How does a binder grip a helical surface where hydrophobic side chains lie between charged ones? It has to cover the nonpolar part while leaving nearby charges either paired or in water. The target here is an N-terminal domain-containing protein from Bacteroidales, and the binder is a nanobody, numbered sequentially along its chain rather than by an antibody scheme.

Target: METTAKKQISERQLSVIREKRNRLKEISAPFKALVKDGEINTINQGLTALYASQGHSDLKTLRQWNEAGKRVKKGEHALLLWGKPKGRKRREQPEDGREVDSLDFFPICFVFSVDQVEDRRA

Starting binder: QVQLVESGGGLVQTGDSLRLSCAASGRLDIVFGEGWFRQAPGKERELVAAINLIKGSTYYADFAKGRFTISRDNAKNMLYLRMSSLKPEDTAVYYCAAGRSPRIPTRPEEYNYWGQGTQVTVSS

Co-folded model of the target and the binder:
């Protein structure tokens, strides 16, 4: 019986992660241009401002919200940011000569705004 | 994708104030700027005011400076135009517009989504 901390990700879960990554890349594209031009410092700065324009502020991970005594409201969905690369194995260059998108080295960071959470006692 | 619905137009007298509203819905993760335009009969559509949703900066046409204020309720995805000291020359159809450029465009052809417009008529 397997009791280790590692779990095998299902093909369905991998498909959902790829879909979310593709969407995050899509909404990130205009901010890449702004970063190149020096108008904003990071893509996440642009994403955070975009979410704020939709009424979302105080972005934290689920763990951070739990540490603050909050829980995510039923039916809420995470907002997406780029996480820090962990410095693990680098992805090998594909042998067929395809270009590797630099964003492929960044994990997705799942966050929620203060409007998406509630006190645990509620 | 993005739907915009204006409201708040009507008939008012010179010197009155009026607040226009624009409700935005749909795929808002591709909207980086919003603005108000107006078009009087026989004239070209012209910018009134715009807001950059990423930087928060605003732009006003010369005729609007000091009289009109663009603002936003981000929680409701509502864009507003408060117009004060209205004049007969402000009579026009007012349009809410949204764009996918993260910079503030001033030309109507640079905006991707439009409402149906709301009539403002200012009598003397």
């Amino acid at each position: 019986m397997e009791t280790t901390a590692k779990k095998q990700i299902s093909e369905r879960q991998l498909s959902v992660i790829r879909e979310k990554r593709n969407r995050l890349k899509e909404i990130s594209a205009p901010f890449k241009a702004l970063v190149k031009d020096g108008e904003i410092n990071t893509i996440n700065q642009g994403l955070t401002a975009l979410y704020a324009s939709q009424g979302h502020s105080d972005l934290k991970t689920l763990r951070q919200w739990n540490e603050a005594g909050k829980r995510v409201k039923k039916g809420e969905h995470a907002l997406l940011l780029w996480g820090k690369p962990k410095g693990r194995k680098r992805r090998e260059q594909p042998e067929d000569g395809r270009e590797v998108d630099s964003l492929d080295f960044f994990p997705i960071c799942f966050v929620f705004s203060v409007d998406q959470v509630e006190d645990r006692r509620a | 994708q993005v739907q915009l619905v204006e409201s708040g137009g009507g008939l008012v007298q010179t010197g009155d104030s009026l607040r226009l509203s624009c409700a935005a819905s749909g795929r808002l993760d591709i909207v980086f700027g919003e603005g108000w335009f107006r078009q009087a009969p026989g004239k070209e559509r012209e910018l009134v005011a715009a807001i950059n949703l990423i930087k928060g900066s605003t732009y006003y046409a010369d005729f609007a400076k000091g009289r009109f204020t663009i603002s936003r309720d981000n929680a409701k995805n509502m864009l507003y135009l408060r117009m004060s000291s209205l004049k007969p020359e402000d009579t026009a159809v007012y349009y809410c517009a949204a764009g996918r450029s993260p910079r503030i465009p001033t030309r109507p052809e640079e905006y991707n989504y439009w409402g149906q417009g709301t009539q403002v008529t200012v009598s003397s």

All structures and binding outcomes below are computed, not measured. Each mutant carries one edit to the binder and is compared with the reference, the best design so far, which is initially the starting binder.

What happens when D29E lengthens an acidic side chain in CDR1?

Prediction: The mutant comes out behind. D29 forms a salt bridge with target R23 and packs against target I27, whereas E29 only grazes target L50 and Q54. Binder K55 also loses its salt bridge to target E39, and binder N74 its hydrogen bond to the target A52 backbone, suggesting a wider shift.

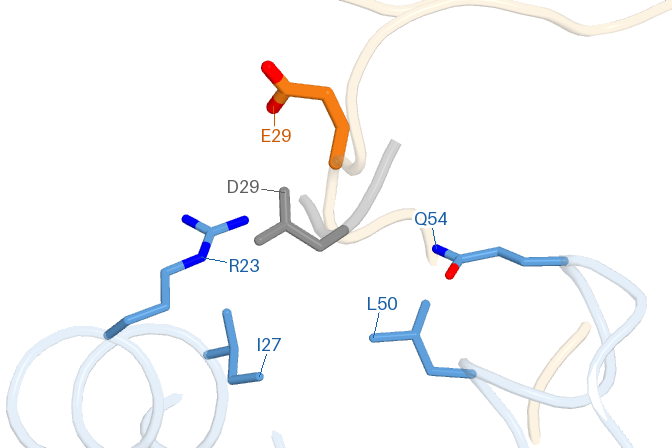
D29E near target R23, I27, L50 and Q54, with the old side chain gray, the new one orange and target residues blue. Here and below, any dashes link polar atoms that lie close in one sampled model; the text counts only contacts that most of the models share.

How does V31L, also in CDR1, fare?

Prediction: It falls far behind, with no reliable binding arrangement. V31 only brushes target L50, so contacts explain little. Leucine may disturb the loop's own packing.

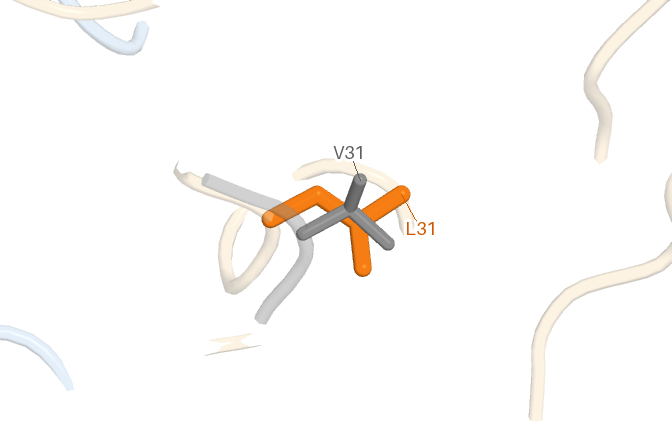
V31L, with no target residue close enough to draw.

What if D29L makes position 29 hydrophobic?

Prediction: This mutant trails badly and cannot be placed with confidence. Leucine might cover target I27, but it cannot replace aspartate's charge pairing with R23.

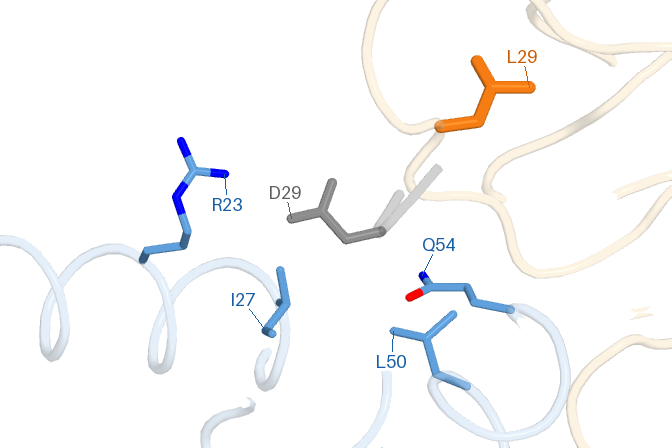
D29L laid onto the reference pose, near target R23, I27, L50 and Q54.

In CDR2, what does I54Y do?

Prediction: It comes out behind, and its placement is uncertain. I54 rests on target F31 and L50, a nonpolar patch that may suit a compact hydrocarbon better than a long ring tipped with a hydroxyl.

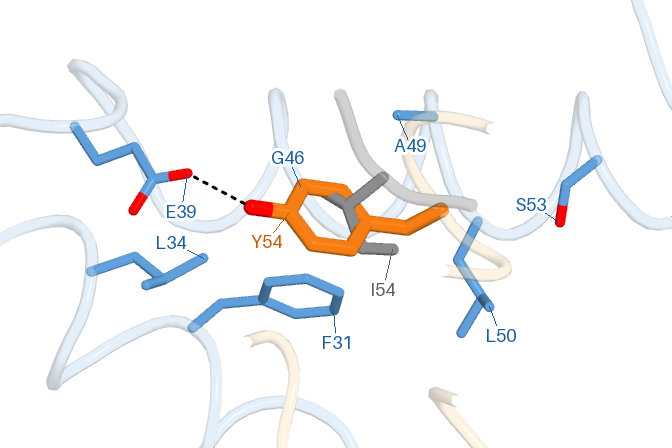
I54Y among target F31, L34, E39, G46, A49, L50 and S53.

R27Q removes a positive charge from CDR1. What follows?

Prediction: The mutant is about level, so binder R27 stays. That arginine lies near the like charge of target R23, which glutamine only skims. Any repulsion seems to cost little, perhaps because water screens it.

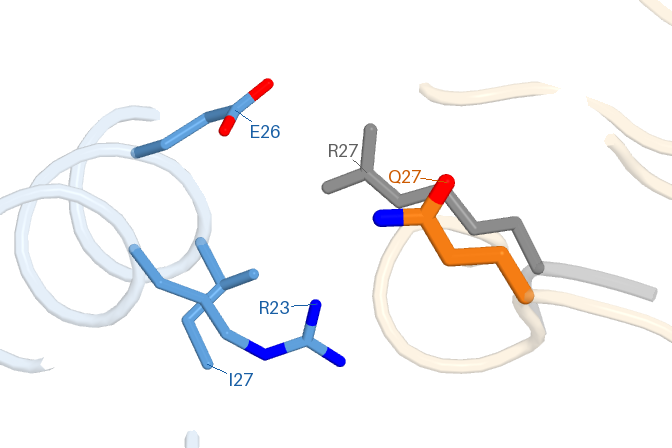
R27Q beside target R23, E26 and I27.

How does D29N, trading the acid for an amide, compare?

Prediction: It lands far behind, without a dependable pose. Asparagine is nearly aspartate's size but cannot form the salt bridge to target R23, which points to charge as important here.

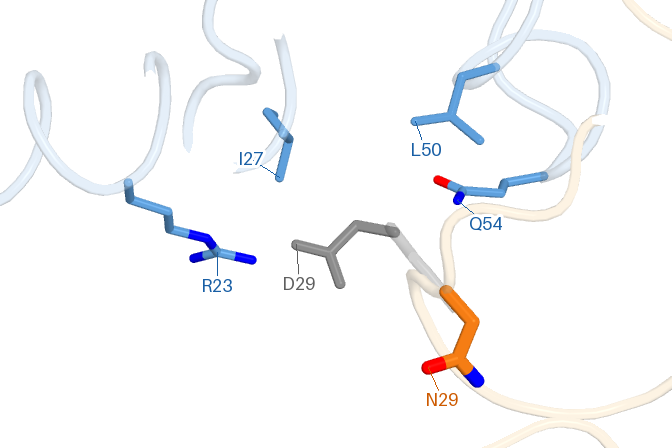
D29N near target R23, I27, L50 and Q54.

What comes of placing a ring in CDR1 with I30F?

Prediction: The mutant comes out ahead and becomes the reference. I30 has no consistent contact with the target, while F30 lies against target E26 and I27. Binder I54 also picks up target A49. The broad ring probably covers helix surface that isoleucine cannot reach.

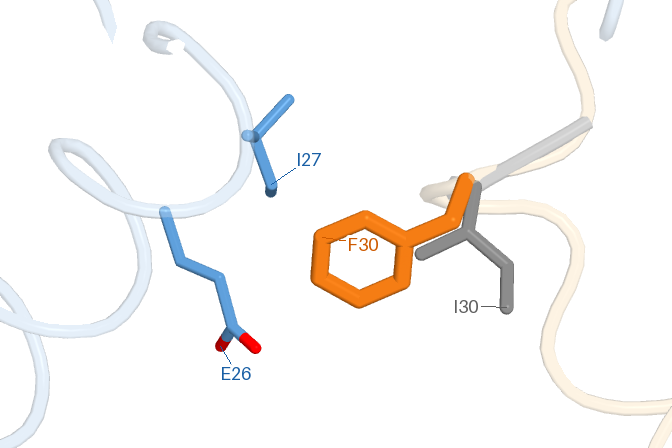
I30F beside target E26 and I27.

With F30 in place, what is the effect of F32I in CDR1?

Prediction: It drops far behind, and no convincing complex emerges. F32 spans target P30, F31 and L50. Isoleucine is also hydrophobic, but is probably too short and differently shaped to cover that patch.

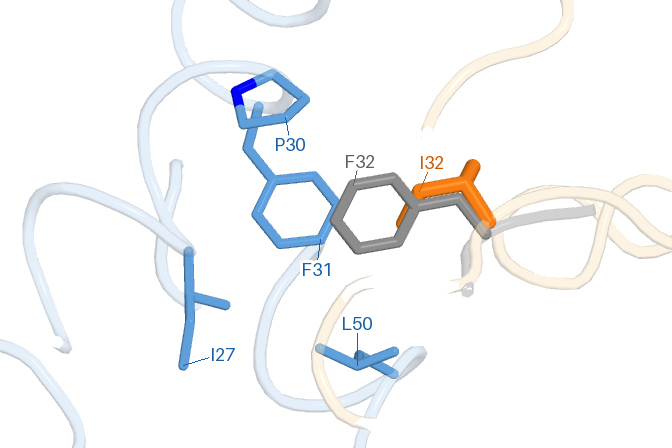
F32I laid onto the reference pose, near target I27, P30, F31 and L50.

How does D29E fare now that the binder carries F30?

Prediction: It is far behind. E29 keeps the salt bridge to target R23 this time, but gives up the packing on I27, and binder N74 loses a backbone hydrogen bond with target G55. The right charge evidently is not enough, and side-chain length seems to matter too.

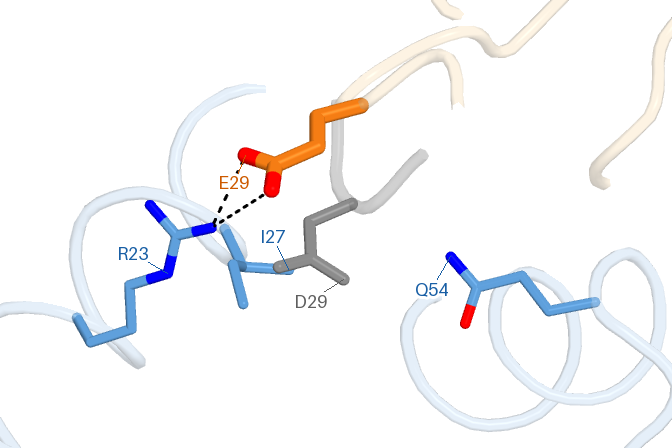
D29E near target R23, I27 and Q54.

What if F30A cuts position 30 down to a methyl group?

Prediction: The mutant finishes far behind, with no trustworthy pose. Alanine is unlikely to reach target E26 and I27 as the ring does. Since I30 supported a pose without steady contact, bulk here may also help shape the loop.

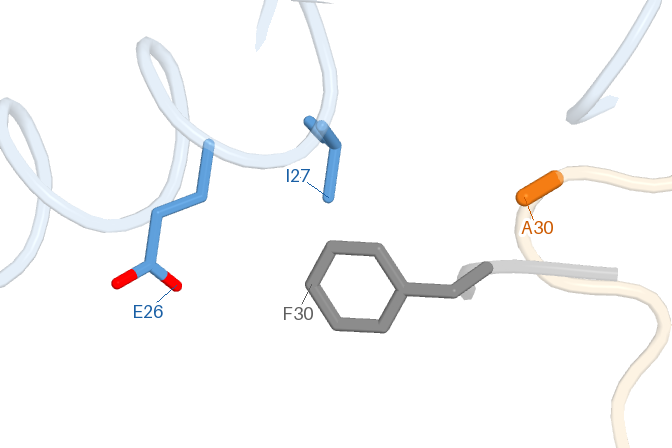
F30A beside target E26 and I27.

Turning to CDR3, what does P102G do?

Prediction: It trails by a wide margin, and the binder's position becomes uncertain. P102 sits against target P30 and L34. Glycine removes that nonpolar surface and frees the backbone, and either change could be costly.

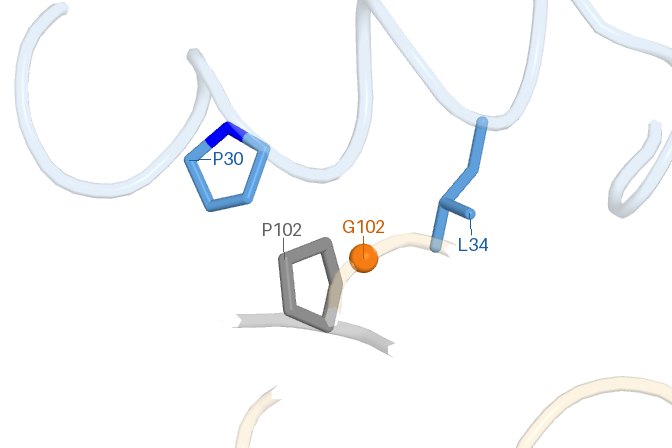
P102G near target P30 and L34.

Back in CDR1, how does D29P compare?

Prediction: It ends up far behind, lacking a credible pose. Proline offers target R23 no negative charge, and its ring may also force an unsuitable bend in the loop.

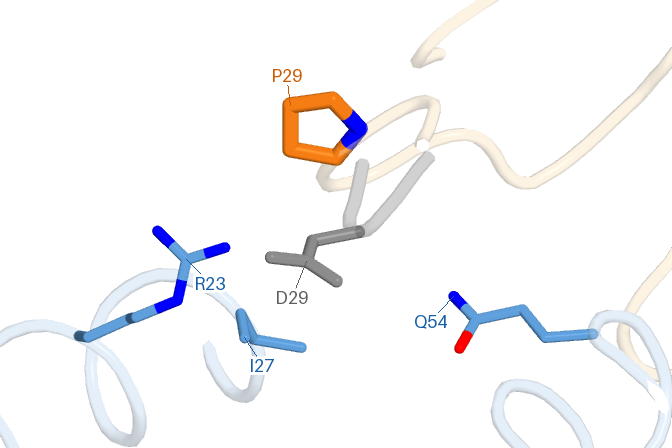
D29P laid onto the reference pose, near target R23, I27 and Q54.

What about a small polar residue there, with D29S?

Prediction: Serine leaves the mutant far behind and not reliably docked. A short, neutral hydroxyl appears unable to replace aspartate's combination of pairing with target R23 and packing on I27.

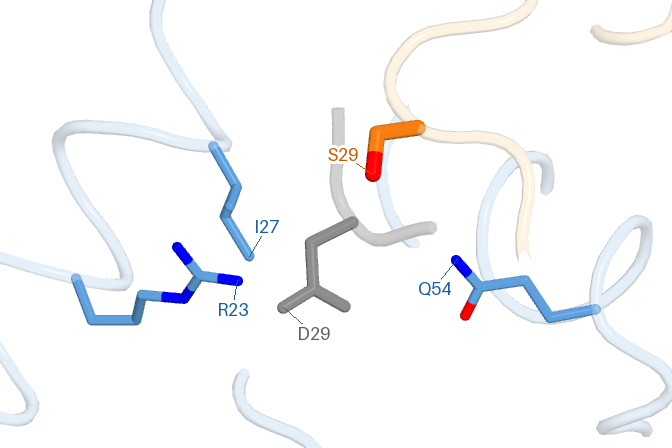
D29S near target R23, I27 and Q54.

F32Y adds a hydroxyl to a CDR1 ring. What is the result?

Prediction: The mutant moves ahead and is the new reference. Y32 retains the packing on target P30, F31 and L50 and adds a hydrogen bond to the target I27 backbone. Binder K55 also gains packing on target E39. The hydroxyl probably pays for its place by finding a polar partner.

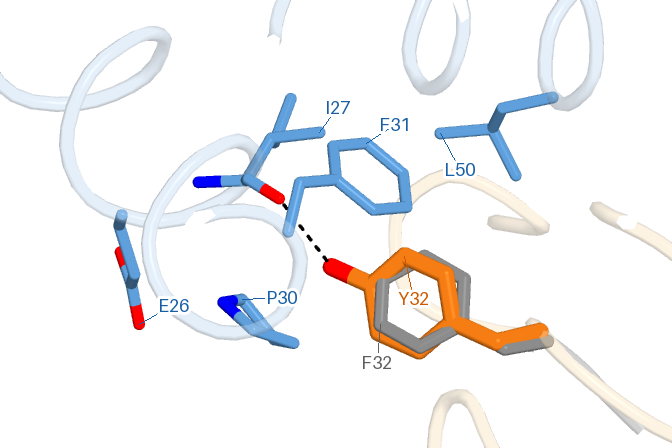
F32Y among target E26, I27, P30, F31 and L50.

With F30 and Y32 carried forward, how does P102H do in CDR3?

Prediction: It comes out far behind. Histidine still packs against target P30 and L34, although binder R103 loses its packing on L34. That small change hardly explains so large a setback. As with glycine, losing proline's backbone constraint may matter.

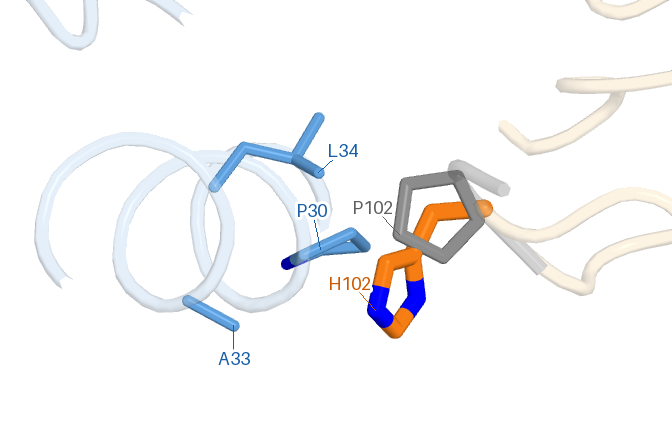
P102H near target P30, A33 and L34.

What happens when Y32D puts an acid at position 32?

Prediction: The mutant falls well behind, by a large margin, and has no secure pose. The ring that covers target P30, F31 and L50 is gone, and a charge would be expected to fit that nonpolar patch poorly.

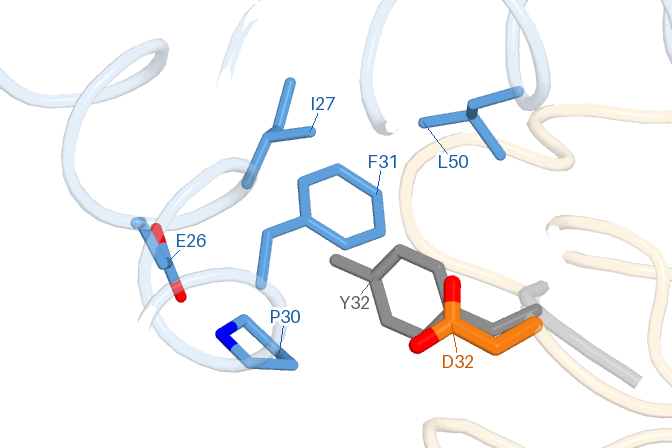
Y32D laid onto the reference pose, near target E26, I27, P30, F31 and L50.

How does N52S, in CDR2, compare with the reference?

Prediction: It comes out ahead and is kept. Neither asparagine nor serine makes lasting contact with the target, so contacts do not explain the gain. An effect on the shape of CDR2 is possible.

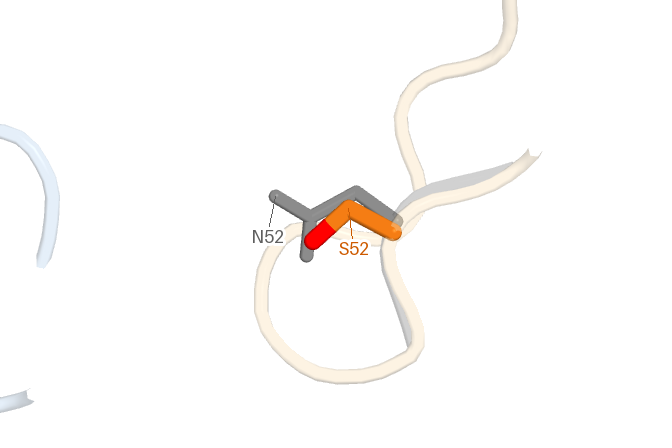
N52S, with no target residue close enough to draw.

The best design overall combines I30F, F32Y and N52S. It comes out far ahead of the starting binder in the prediction, with a confidently modelled interface.

Final binder: QVQLVESGGGLVQTGDSLRLSCAASGRLDFVYGEGWFRQAPGKERELVAAISLIKGSTYYADFAKGRFTISRDNAKNMLYLRMSSLKPEDTAVYYCAAGRSPRIPTRPEEYNYWGQGTQVTVSS

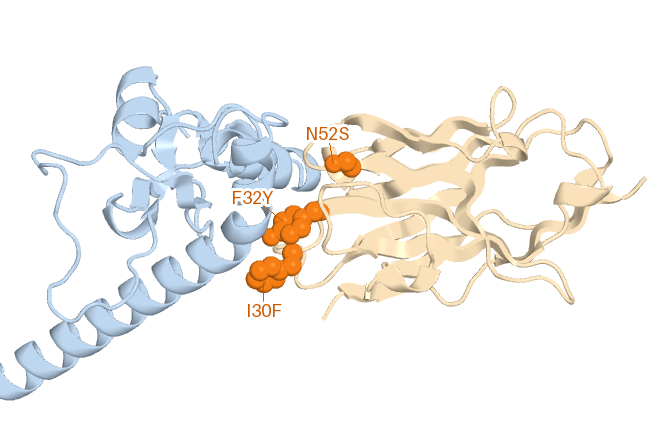
The whole final complex, with the target pale blue, the binder pale orange and side chains that differ from the start as orange spheres.

For this target, the predictions favor a nonpolar center with charge pairs at its edges. In CDR1, that means aspartate at 29 facing target R23, phenylalanine at 30 against target E26 and I27, and tyrosine at 32 to cover target P30, F31 and L50 while hydrogen bonding to the backbone of target I27. Binder I54 and P102 extend the nonpolar cover, and serine is preferred to asparagine at binder position 52 for reasons that remain unclear.

Other modelled contacts are never tested by an edit. Binder K55 pairs with target E39, and binder R103 with target D37 and E39, while framework R72 and N74 hydrogen bond to the target backbone at S53 and A52, respectively.

The predictions argue against lengthening or neutralizing binder D29, removing the rings at 30 and 32, enlarging V31 to leucine or I54 to tyrosine, and replacing P102 with glycine or histidine. Throughout, the favored side chains appear to match the site in size and shape as well as in charge or hydrophobicity.